A tryptophan marks one end of the binding site, on a helix close to a loop that carries a tyrosine. The target is the chloroplastic glutamyl-tRNA reductase-binding protein of Arabidopsis thaliana, and the binder is a 69-residue minibinder.

Target sequence: SVSTTLDTPATASTHKPFPAEVSRSIMELSSVGTLSTLTHDGWPLGVGVRFAVDKDGTPVLCLNRSVSPDKRSALHVQLEQCGLRTPQCTIQGSIGRPGDDTVLKRLSATWREKFGEEVKEDSLYVVAVDRVLQMEDFMEDGIWVASSDYKNASPDPLRDIAEDIVNQINANNMEDIFRFCNVYVDLDFVVSETKMIWMDRLGFDLRVWSPRGVYDVRIPFPMEVTDEKGAKSSFNGMSQLAWEVEKSYCPADFNKVKLLKQVVGSSHSHKGGGQ

Starting binder sequence: GFDELSPEDRDRVIGFFKNWRNLRVPDPVRARMAFDLLGLDLDDYDFDDDEMMDALFEELLARYEASQQ

Computed backbone of the complex, before any changes:
Amino acid sequence: SVSTTLDTPATASTHKPFPAEVSRSIMELSSVGTLSTLTHDGWPLGVGVRFAVDKDGTPVLCLNRSVSPDKRSALHVQLEQCGLRTPQCTIQGSIGRPGDDTVLKRLSATWREKFGEEVKEDSLYVVAVDRVLQMEDFMEDGIWVASSDYKNASPDPLRDIAEDIVNQINANNMEDIFRFCNVYVDLDFVVSETKMIWMDRLGFDLRVWSPRGVYDVRIPFPMEVTDEKGAKSSFNGMSQLAWEVEKSYCPADFNKVKLLKQVVGSSHSHKGGGQ
Amino acid sequence: GFDELSPEDRDRVIGFFKNWRNLRVPDPVRARMAFDLLGLDLDDYDFDDDEMMDALFEELLARYEASQQ
């Protein structure tokens, strides 16, 4: 029989969390960023800050100085993914004081939960989110995320364990991810090296080195995963299926990934040799 | 049992345990298939018991390697 492949436009084939969700994940996983504000004479000024995150994703800051009358601000936060990629988000909005004592009490508790320390309530500020720029790595244009999408998104459920799983896979399962490249991806070149970059509820990203260049490819899980056990179980099931396809014990009755993203600015002598 | 399986089915069982070994969490569908092939009751085994599961895998791997000779 013939397997019918229907490659619909981006929505059906992306299998990636929306930028709003990625932004929420970056904000939940990080504790430091760069706050850019305007000085009284209008010059931008960036300073390193620690931050906590309110329940709707609103950044919470502790500042020792007054802010200028111009409240426009940006908080830039980045997340290094296993030394291979640095997704970022920039919260653009208005810095200000929390609204009332109830909010102050909640934000003080949030700060205490994150940092294990008390904070003076009159030093607490928030950045009222107007929009968020999400970039997948340095040197990329990024995608603007509306404030409502950012606030309504949930951070990825695997965020707290993704780095550990990826490190385990890169250390112990390299044969499997090489096989994934050959079985799950529609390649027209020979793979020299591969490493997993990151994993989330919908799948994982592999970096692929070849004589033609360096590419990132998104491989979806068969079904959404919501916890560490599900991620490991799904990876192991995919590994056995890929092996069966390679041995010709099972037909490749699935759509191969066709989209490869050439890596911008990372074709220097960096090798995927962590095997 | 294992010795009575076809070469393909022996490969499937060994493949399941090799894939499981590093992350220690099985795919439940694949685990059921492997244990059905072995004629073993999956409910008698605890994948969190490393000694039990490693002993089972070591035994199967020895039989498998002998069958490849």
């Amino acid at each position: 029989s013939v397997s019918t492949t229907l490659d619909t436009p981006a929505t059906a084939s992306t299998h990636k969390p929306f930028p709003a969700e990625v932004s929420r994940s970056i904000m939940e996983l990080s504790s430091v960023g760069t706050l850019s504000t305007l000085t009284h004479d209008g010059w931008p000024l960036g300073v390193g800050v620690r931050f906590a995150v309110d329940k709707d994703g609103t950044p919470v800051l502790c500042l020792n100085r007054s802010v200028s009358p111009d409240k426009r601000s940006a908080l830039h936060v980045q997340l290094e993914q296993c030394g291979l990629r640095t997704p970022q988000c920039t919260i653009q909005g208005s810095i200000g004081r929390p609204g009332d004592d109830t909010v102050l009490k909640r934000l003080s508790a949030t700060w205490r939960e994150k940092f294990g320390e008390e904070v003076k309530e009159d030093s607490l500020y928030v950045v009222a989110v107007d929009r968020v720029l999400q970039m997948e790595d340095f040197m990329e244009d990024g995608i603007w995320v509306a404030s409502s999408d950012y606030k309504n998104a949930s951070p990825d459920p695997l965020r707290d364990i993704a780095e550990d799983i990826v490190n385990q896979i890169n250390a112990n399962n390299m044969e499997d991810i090489f096989r994934f490249c050959n079985v799950y991806v529609d390649l027209d070149f020979v793979v020299s090296e591969t490493k997993m970059i990151w994993m989330d509820r919908l799948g994982f990203d592999l970096r692929v080195w070849s004589p033609r260049g360096v590419y990132d490819v998104r491989i979806p899980f068969p079904m959404e995963v919501t916890d560490e056990k599900g991620a490991k179980s799904s990876f192991n099931g995919m590994s056995q299926l890929a092996w069966e396809v390679e041995k010709s014990y099972c037909p490749a009755d699935f759509n191969k990934v066709k989209l490869l993203k050439q890596v911008v600015g990372s074709s220097h002598s960096h090798k995927g040799g962590g095997q | 049992g294992f010795d009575e399986l076809s070469p393909e089915d022996r490969d499937r069982v060994i493949g399941f345990f090799k894939n499981w070994r590093n992350l220690r969490v099985p795919d439940p569908v694949r685990a059921r298939m492997a244990f059905d092939l072995l004629g073993l009751d999956l409910d008698d085994y605890d994948f969190d018991d490393d000694e039990m599961m490693d002993a089972l895998f070591e035994e199967l791997l020895a039989r498998y390697e002998a069958s490849q000779q």

Every structure and outcome here comes from computation, and none from experiment. Residues numbered above 69 belong to the target, and the rest to the binder. Each variant is made from the running best, initially the starting design, and compared with it.

## Variant 1

Asn19, in the binder's first helix, rests against the target's Ser239 and Gln240. Does p.Asn19Leu retain, exceed or fall short of the predicted binding of the running best?

It roughly retains it. Leucine covers the same residues and makes a backbone hydrogen bond to Asn236, while the binder's Asn22 shifts its hydrogen bond from Asn172 to Gln168. The mutation is not kept.

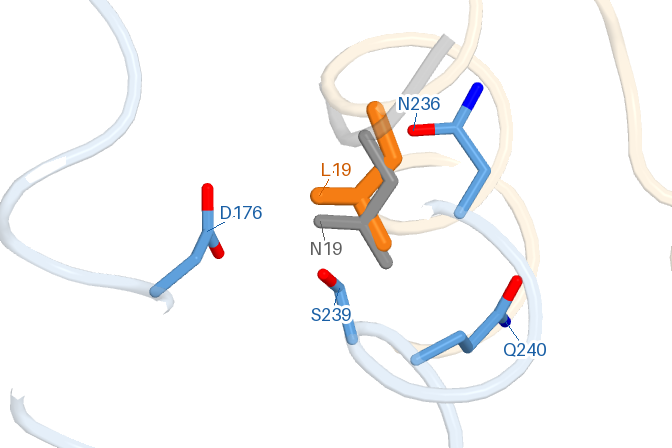
Mutation p.Asn19Leu beside Asn236, Ser239 and Gln240, with the old side chain gray, the new one orange and target residues blue. Only one of the repeated predictions is pictured each time, with dashes for its possible hydrogen bonds; the description keeps to bonds found in a majority of the models.

## Variant 2

Asn22 touches and hydrogen-bonds to Asn172. Arg30, in the second helix, lies against Gln240 and forms a salt bridge with Glu244. With p.Asn22Thr + p.Arg30Glu, is modelled binding tightened or loosened?

Greatly loosened, by the look of it. Thr22 bonds to Asn173 instead, Glu30 puts a negative charge near Glu244, and Asn19 loses contact with Ser239 and Gln240. Repulsion is a plausible cause, though neither mutation is tested alone.

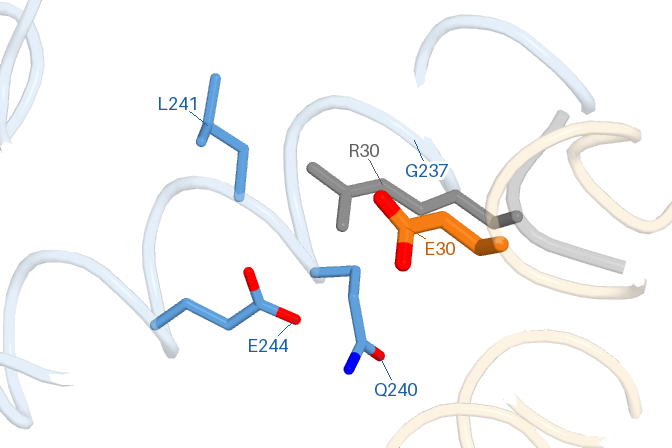
Mutation p.Arg30Glu near Gln240 and Glu244.

## Variant 3

What consequence does p.Arg30Tyr, replacing that same salt-bridging arginine, have for predicted binding?

It becomes stronger. Tyrosine gives up the salt bridge but spreads over Gly237, Gln240 and Leu241, while Phe16 and Asn19 gain hydrogen bonds to Gln240. Glycine has no side chain, so a flat ring can lie close to the target helix there, which probably outweighs the lost charge pair. This variant becomes the running best.

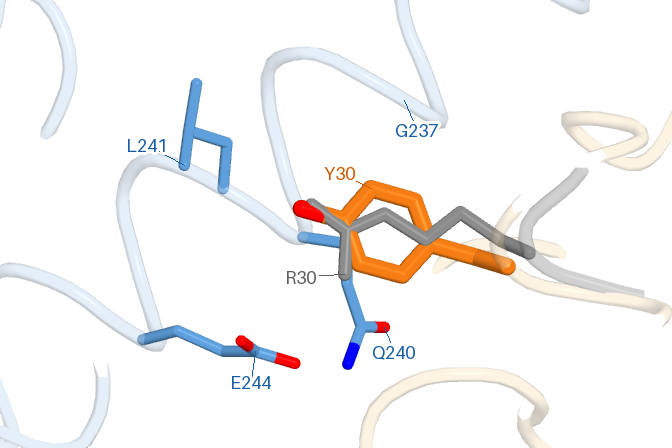
Mutation p.Arg30Tyr with Gly237, Gln240, Leu241 and Glu244.

## Variant 4

Val25, in the loop after the first helix, touches Lys229, Lys232 and Ser233 and makes a backbone hydrogen bond to Asn236. Is p.Val25Glu expected to make the binder stickier?

No, binding is likely unchanged. Glutamate keeps all these contacts but forms no salt bridge with either lysine, so nearby opposite charge seems to offer little. Val25 stays.

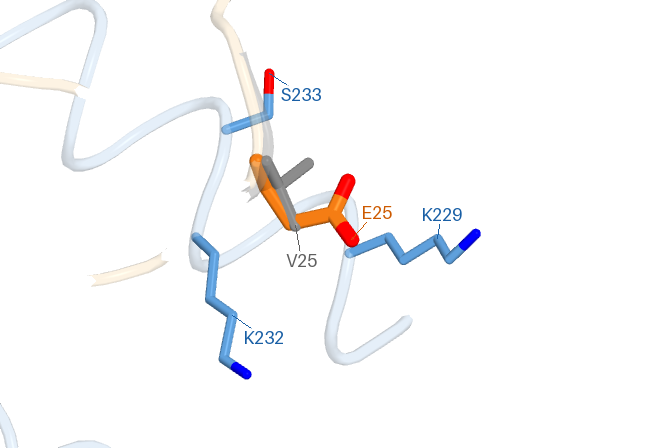
Mutation p.Val25Glu beside Lys229, Lys232 and Ser233.

## Variant 5

Loop residue Pro26 has a backbone hydrogen bond to Ser233, and Tyr30 covers Gly237, Gln240 and Leu241. Does p.Pro26Asn + p.Tyr30Ser match, exceed or fall short of the running best in predicted binding?

It falls far short. Asn26 keeps the bond, but Ser30 only grazes Gly237 and Gln240, and contacts from Asn19 to Ser239 and Asn22 to Asn172 disappear. Losing the ring probably matters, although removing proline may also loosen the loop.

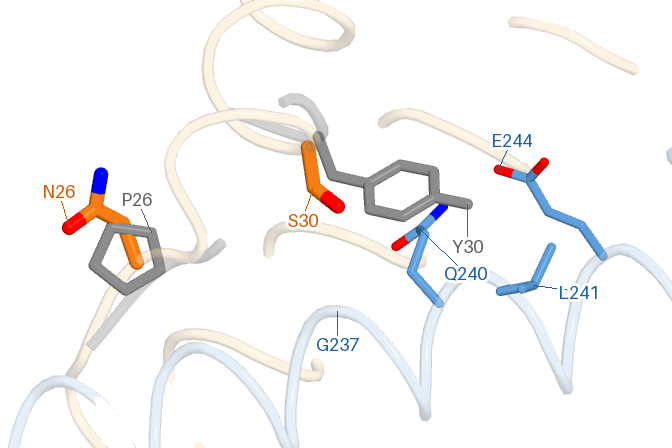
Mutations p.Pro26Asn + p.Tyr30Ser, shown with Gly237, Gln240, Leu241 and Glu244.

## Variant 6

Phe16, in the first helix, makes a backbone hydrogen bond to Gln240, while Met33, in the second, just brushes Gln240 and Glu244. Does p.Phe16Gly + p.Met33Lys tighten or loosen modelled binding?

It appears to loosen it sharply. Gly16 retains the bond, Lys33 finds no lasting partner, and Asn19 and Asn22 lose their contacts with Ser239 and Asn172. Removing two hydrophobic side chains and putting flexible glycine in a helix may unsettle the binder itself.

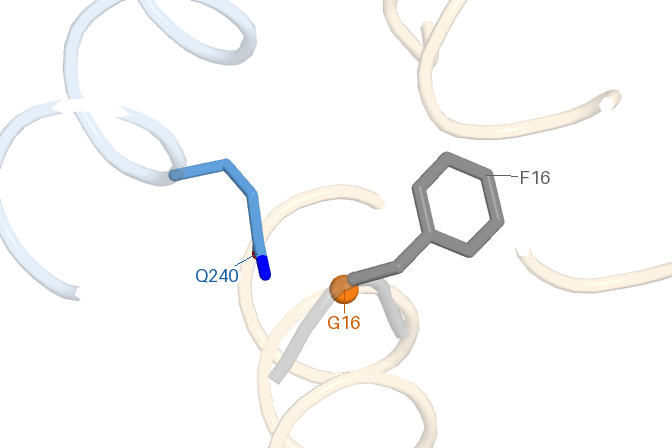
Mutation p.Phe16Gly near Gln240.

## Variant 7

Asp11, in the first helix, sits against Trp243 and Tyr249 and hydrogen-bonds to the tyrosine. What does p.Asp11Glu do to predicted binding?

Essentially nothing. The longer acid makes the same contacts, suggesting that this aromatic corner accepts either length, though Asn22 loses its bond to Asn172. Asp11 stays.

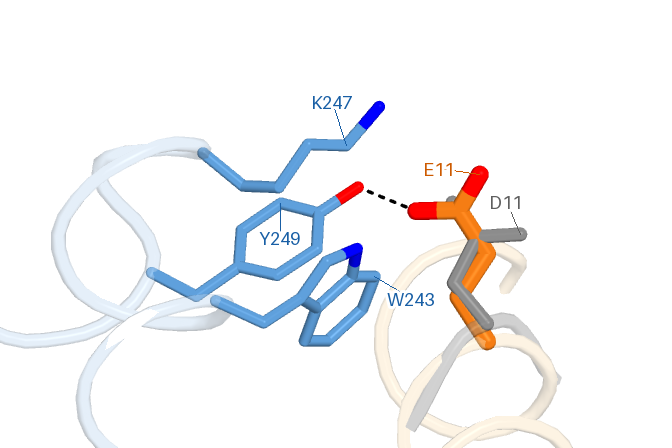
Mutation p.Asp11Glu beside Trp243 and Tyr249.

## Variant 8

Phe16 bonds to Gln240 through its backbone, and Leu23, late in the first helix, nestles among Gln168, Lys232, Phe235 and Asn236. Is p.Phe16Thr + p.Leu23Lys expected to make the binder stickier?

No, likely far less sticky. Thr16 hydrogen-bonds to Gln240 and Lys23 gains a salt bridge with Asp176, but it leaves Gln168 and Lys232, and Arg12 loses hydrogen bonds to Gln240 and Tyr249. The new polar contacts apparently cannot replace the hydrophobic side chains, though either mutation could be responsible.

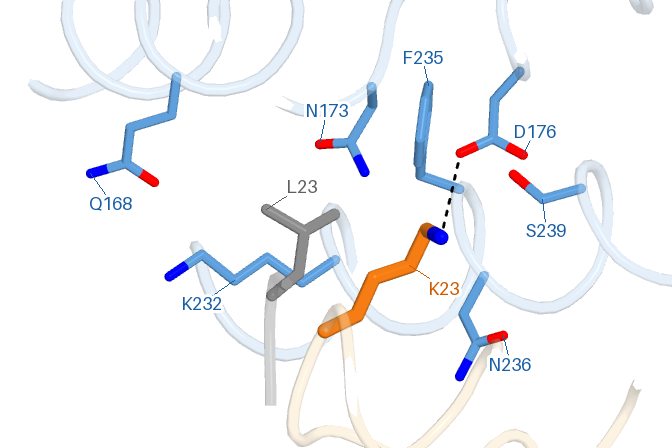
Mutation p.Leu23Lys among Gln168, Asp176, Lys232, Phe235 and Asn236.

## Variant 9

In the running best, Asn19 touches Ser239, hydrogen-bonds to Gln240 and makes a backbone bond to Asn236. Does p.Asn19Leu now retain, exceed or fall short of that design's predicted binding?

It exceeds it. Leucine keeps the Asn236 and Ser239 contacts and trades the Gln240 bond for close packing, while Asn22 lets go of Asn172. The same mutation was neutral before Tyr30 arrived, so the two may cooperate in enclosing Gln240. Leu19 joins Tyr30 in the running best.

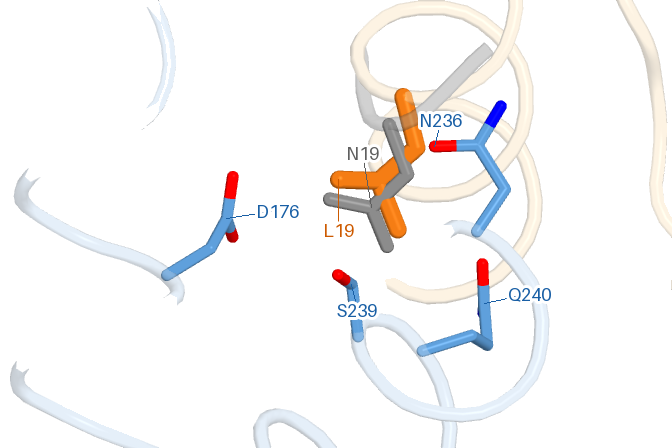
Mutation p.Asn19Leu with Asn236, Ser239 and Gln240.

## Variant 10

Leu19 lies across Ser239 and Gln240, with a backbone bond to Asn236. With p.Leu19Ala, is modelled binding tightened or loosened?

Loosened, it seems. Alanine keeps the bond and still touches Gln240, but no longer reaches Ser239, and Arg12 stops leaning on Tyr249. A methyl group is probably too small to fill this space, so Leu19 stays.

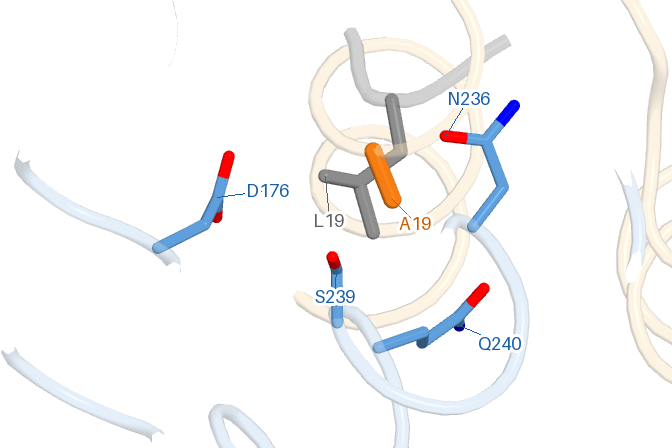
Mutation p.Leu19Ala near Asn236, Ser239 and Gln240.

## Variant 11

Ser6, in a loop before the first helix, has no persistent target contact. What consequence does p.Ser6Asp have for predicted binding?

None to speak of. Aspartate makes no lasting contact either, and its charge is presumably too distant to matter. Ser6 stays.

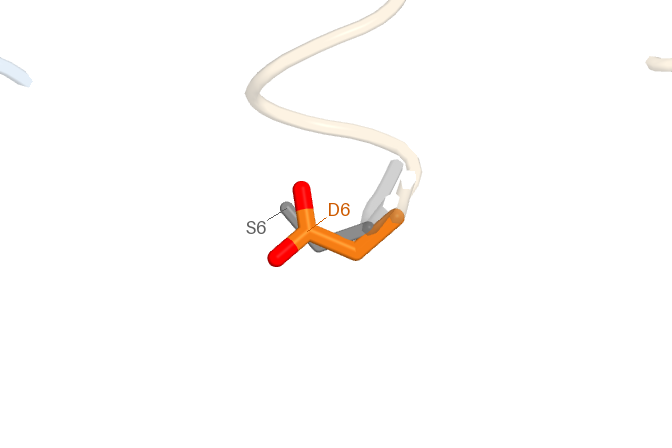
Mutation p.Ser6Asp, with no target residue near enough to draw.

## Variant 12

Phe16's only steady target contact is its backbone bond to Gln240. Is p.Phe16Trp expected to make the binder stickier?

No, likely less sticky. The bond persists and nothing new forms, so the contacts do not explain the loss. Phenylalanine may simply fit the binder's own structure better, which would also be consistent with the glycine and threonine variants.

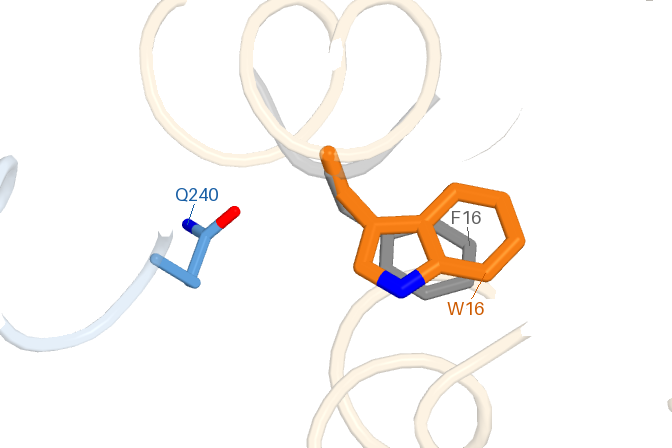
Mutation p.Phe16Trp near Gln240.

## Variant 13

Leu23 touches Gln168, Lys232, Phe235 and Asn236, while Val25 touches Lys229, Lys232 and Ser233. Does p.Leu23Ile + p.Val25Leu match, exceed or fall short of the running best in predicted binding?

It falls far short. Ile23 loses Gln168, and Leu25 loses Ser233 while keeping the backbone bond to Asn236. Both mutations preserve hydrophobicity but move a branch point, so shape probably matters here. Their separate effects are unknown.

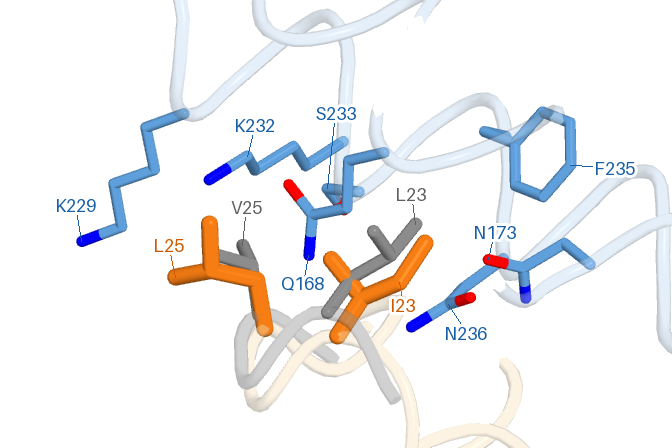
Mutations p.Leu23Ile + p.Val25Leu among Gln168, Lys229, Lys232, Ser233, Phe235 and Asn236.

## Variant 14

Glu8, early in the first helix, leans on Tyr249. With p.Glu8Ile, is modelled binding tightened or loosened?

Seemingly neither. Isoleucine also meets the ring, while Arg12 stops lying against it. This contact appears not to need a charge, and Glu8 stays.

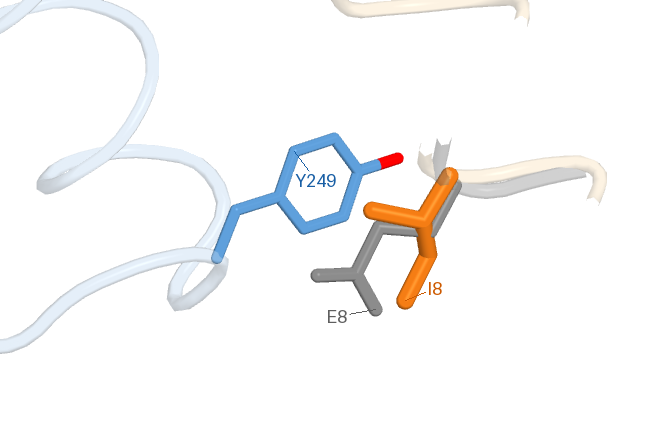
Mutation p.Glu8Ile beside Tyr249.

## Variant 15

Leu23 occupies the space among Gln168, Lys232, Phe235 and Asn236. What consequence does p.Leu23Phe have for predicted binding?

It is about unchanged. The ring reaches Ile169 and keeps the other contacts except Asn236, while Arg12 loses its hydrogen bond to the Tyr249 backbone. Gains and losses may cancel, and Leu23 stays.

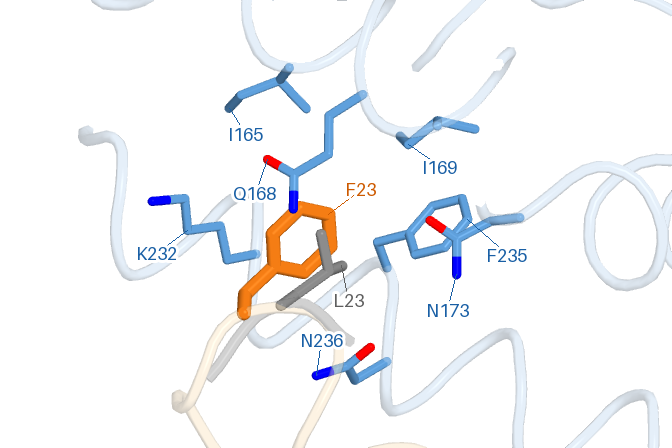
Mutation p.Leu23Phe among Gln168, Ile169, Lys232, Phe235 and Asn236.

## Variant 16

Gly15, in the first helix, scarcely reaches Gln240, and loop residue Asp27 rests on Gly237. Is p.Gly15Gln + p.Asp27Asn expected to make the binder stickier?

Yes, likely stickier. Gln15 lies against Gln240 and Trp243, and may also steady its helix. Asn27 stays on Gly237 and hydrogen-bonds to the Ser233 backbone, plausibly because its amide can donate a hydrogen where a carboxylate cannot. Neither mutation can be credited alone, and both are kept.

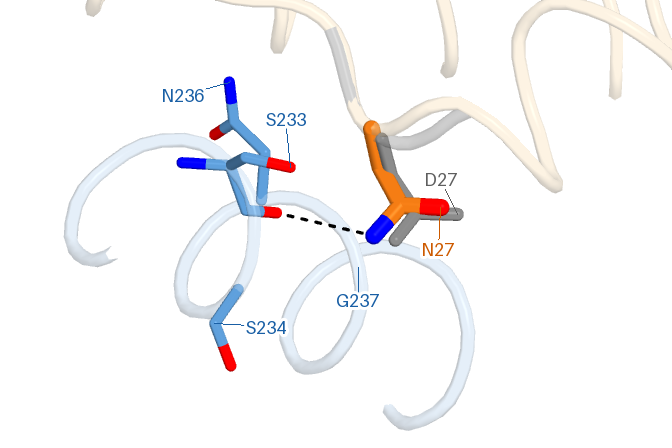
Mutation p.Asp27Asn near Ser233 and Gly237.

## The resulting design

The overall best carries p.Gly15Gln + p.Asn19Leu + p.Asp27Asn + p.Arg30Tyr. It is predicted to bind far better than the starting design, with a confidently modelled interface.

Final binder sequence: GFDELSPEDRDRVIQFFKLWRNLRVPNPVYARMAFDLLGLDLDDYDFDDDEMMDALFEELLARYEASQQ

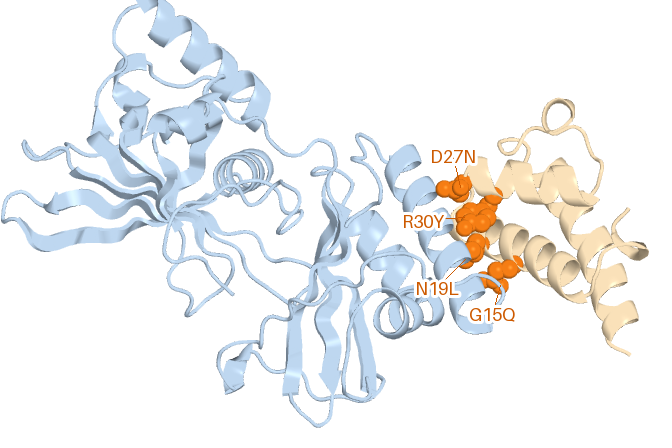
The whole final complex, with the target pale blue, the binder pale orange and side chains that differ from the start as orange spheres.

## What this target wants

The predictions favor close coverage of the target helix around Gln240: an aromatic ring at binder position 30 over Gly237, leucine at 19 across Ser239, and the paired amides Gln15 and Asn27. Position 23 suits leucine or phenylalanine against Phe235 and Gln168, and position 16 does best with phenylalanine.

At one end, an acid of either length at 11 meets Trp243 and Tyr249, while Arg12, never varied, pairs with Glu244. At the other, the backbone of Val25 and Pro26 bonds to Asn236 and Ser233. Positions 6, 8 and 25 tolerate the single mutations tried, without gain.

The predictions argue against alanine at 19 and tryptophan at 16. With less certainty, because these came in pairs, they also disfavor an acid or serine at 30, glycine or threonine at 16, and lysine or isoleucine at 23. Throughout, a well-fitting side chain seems to count for more than an added charge.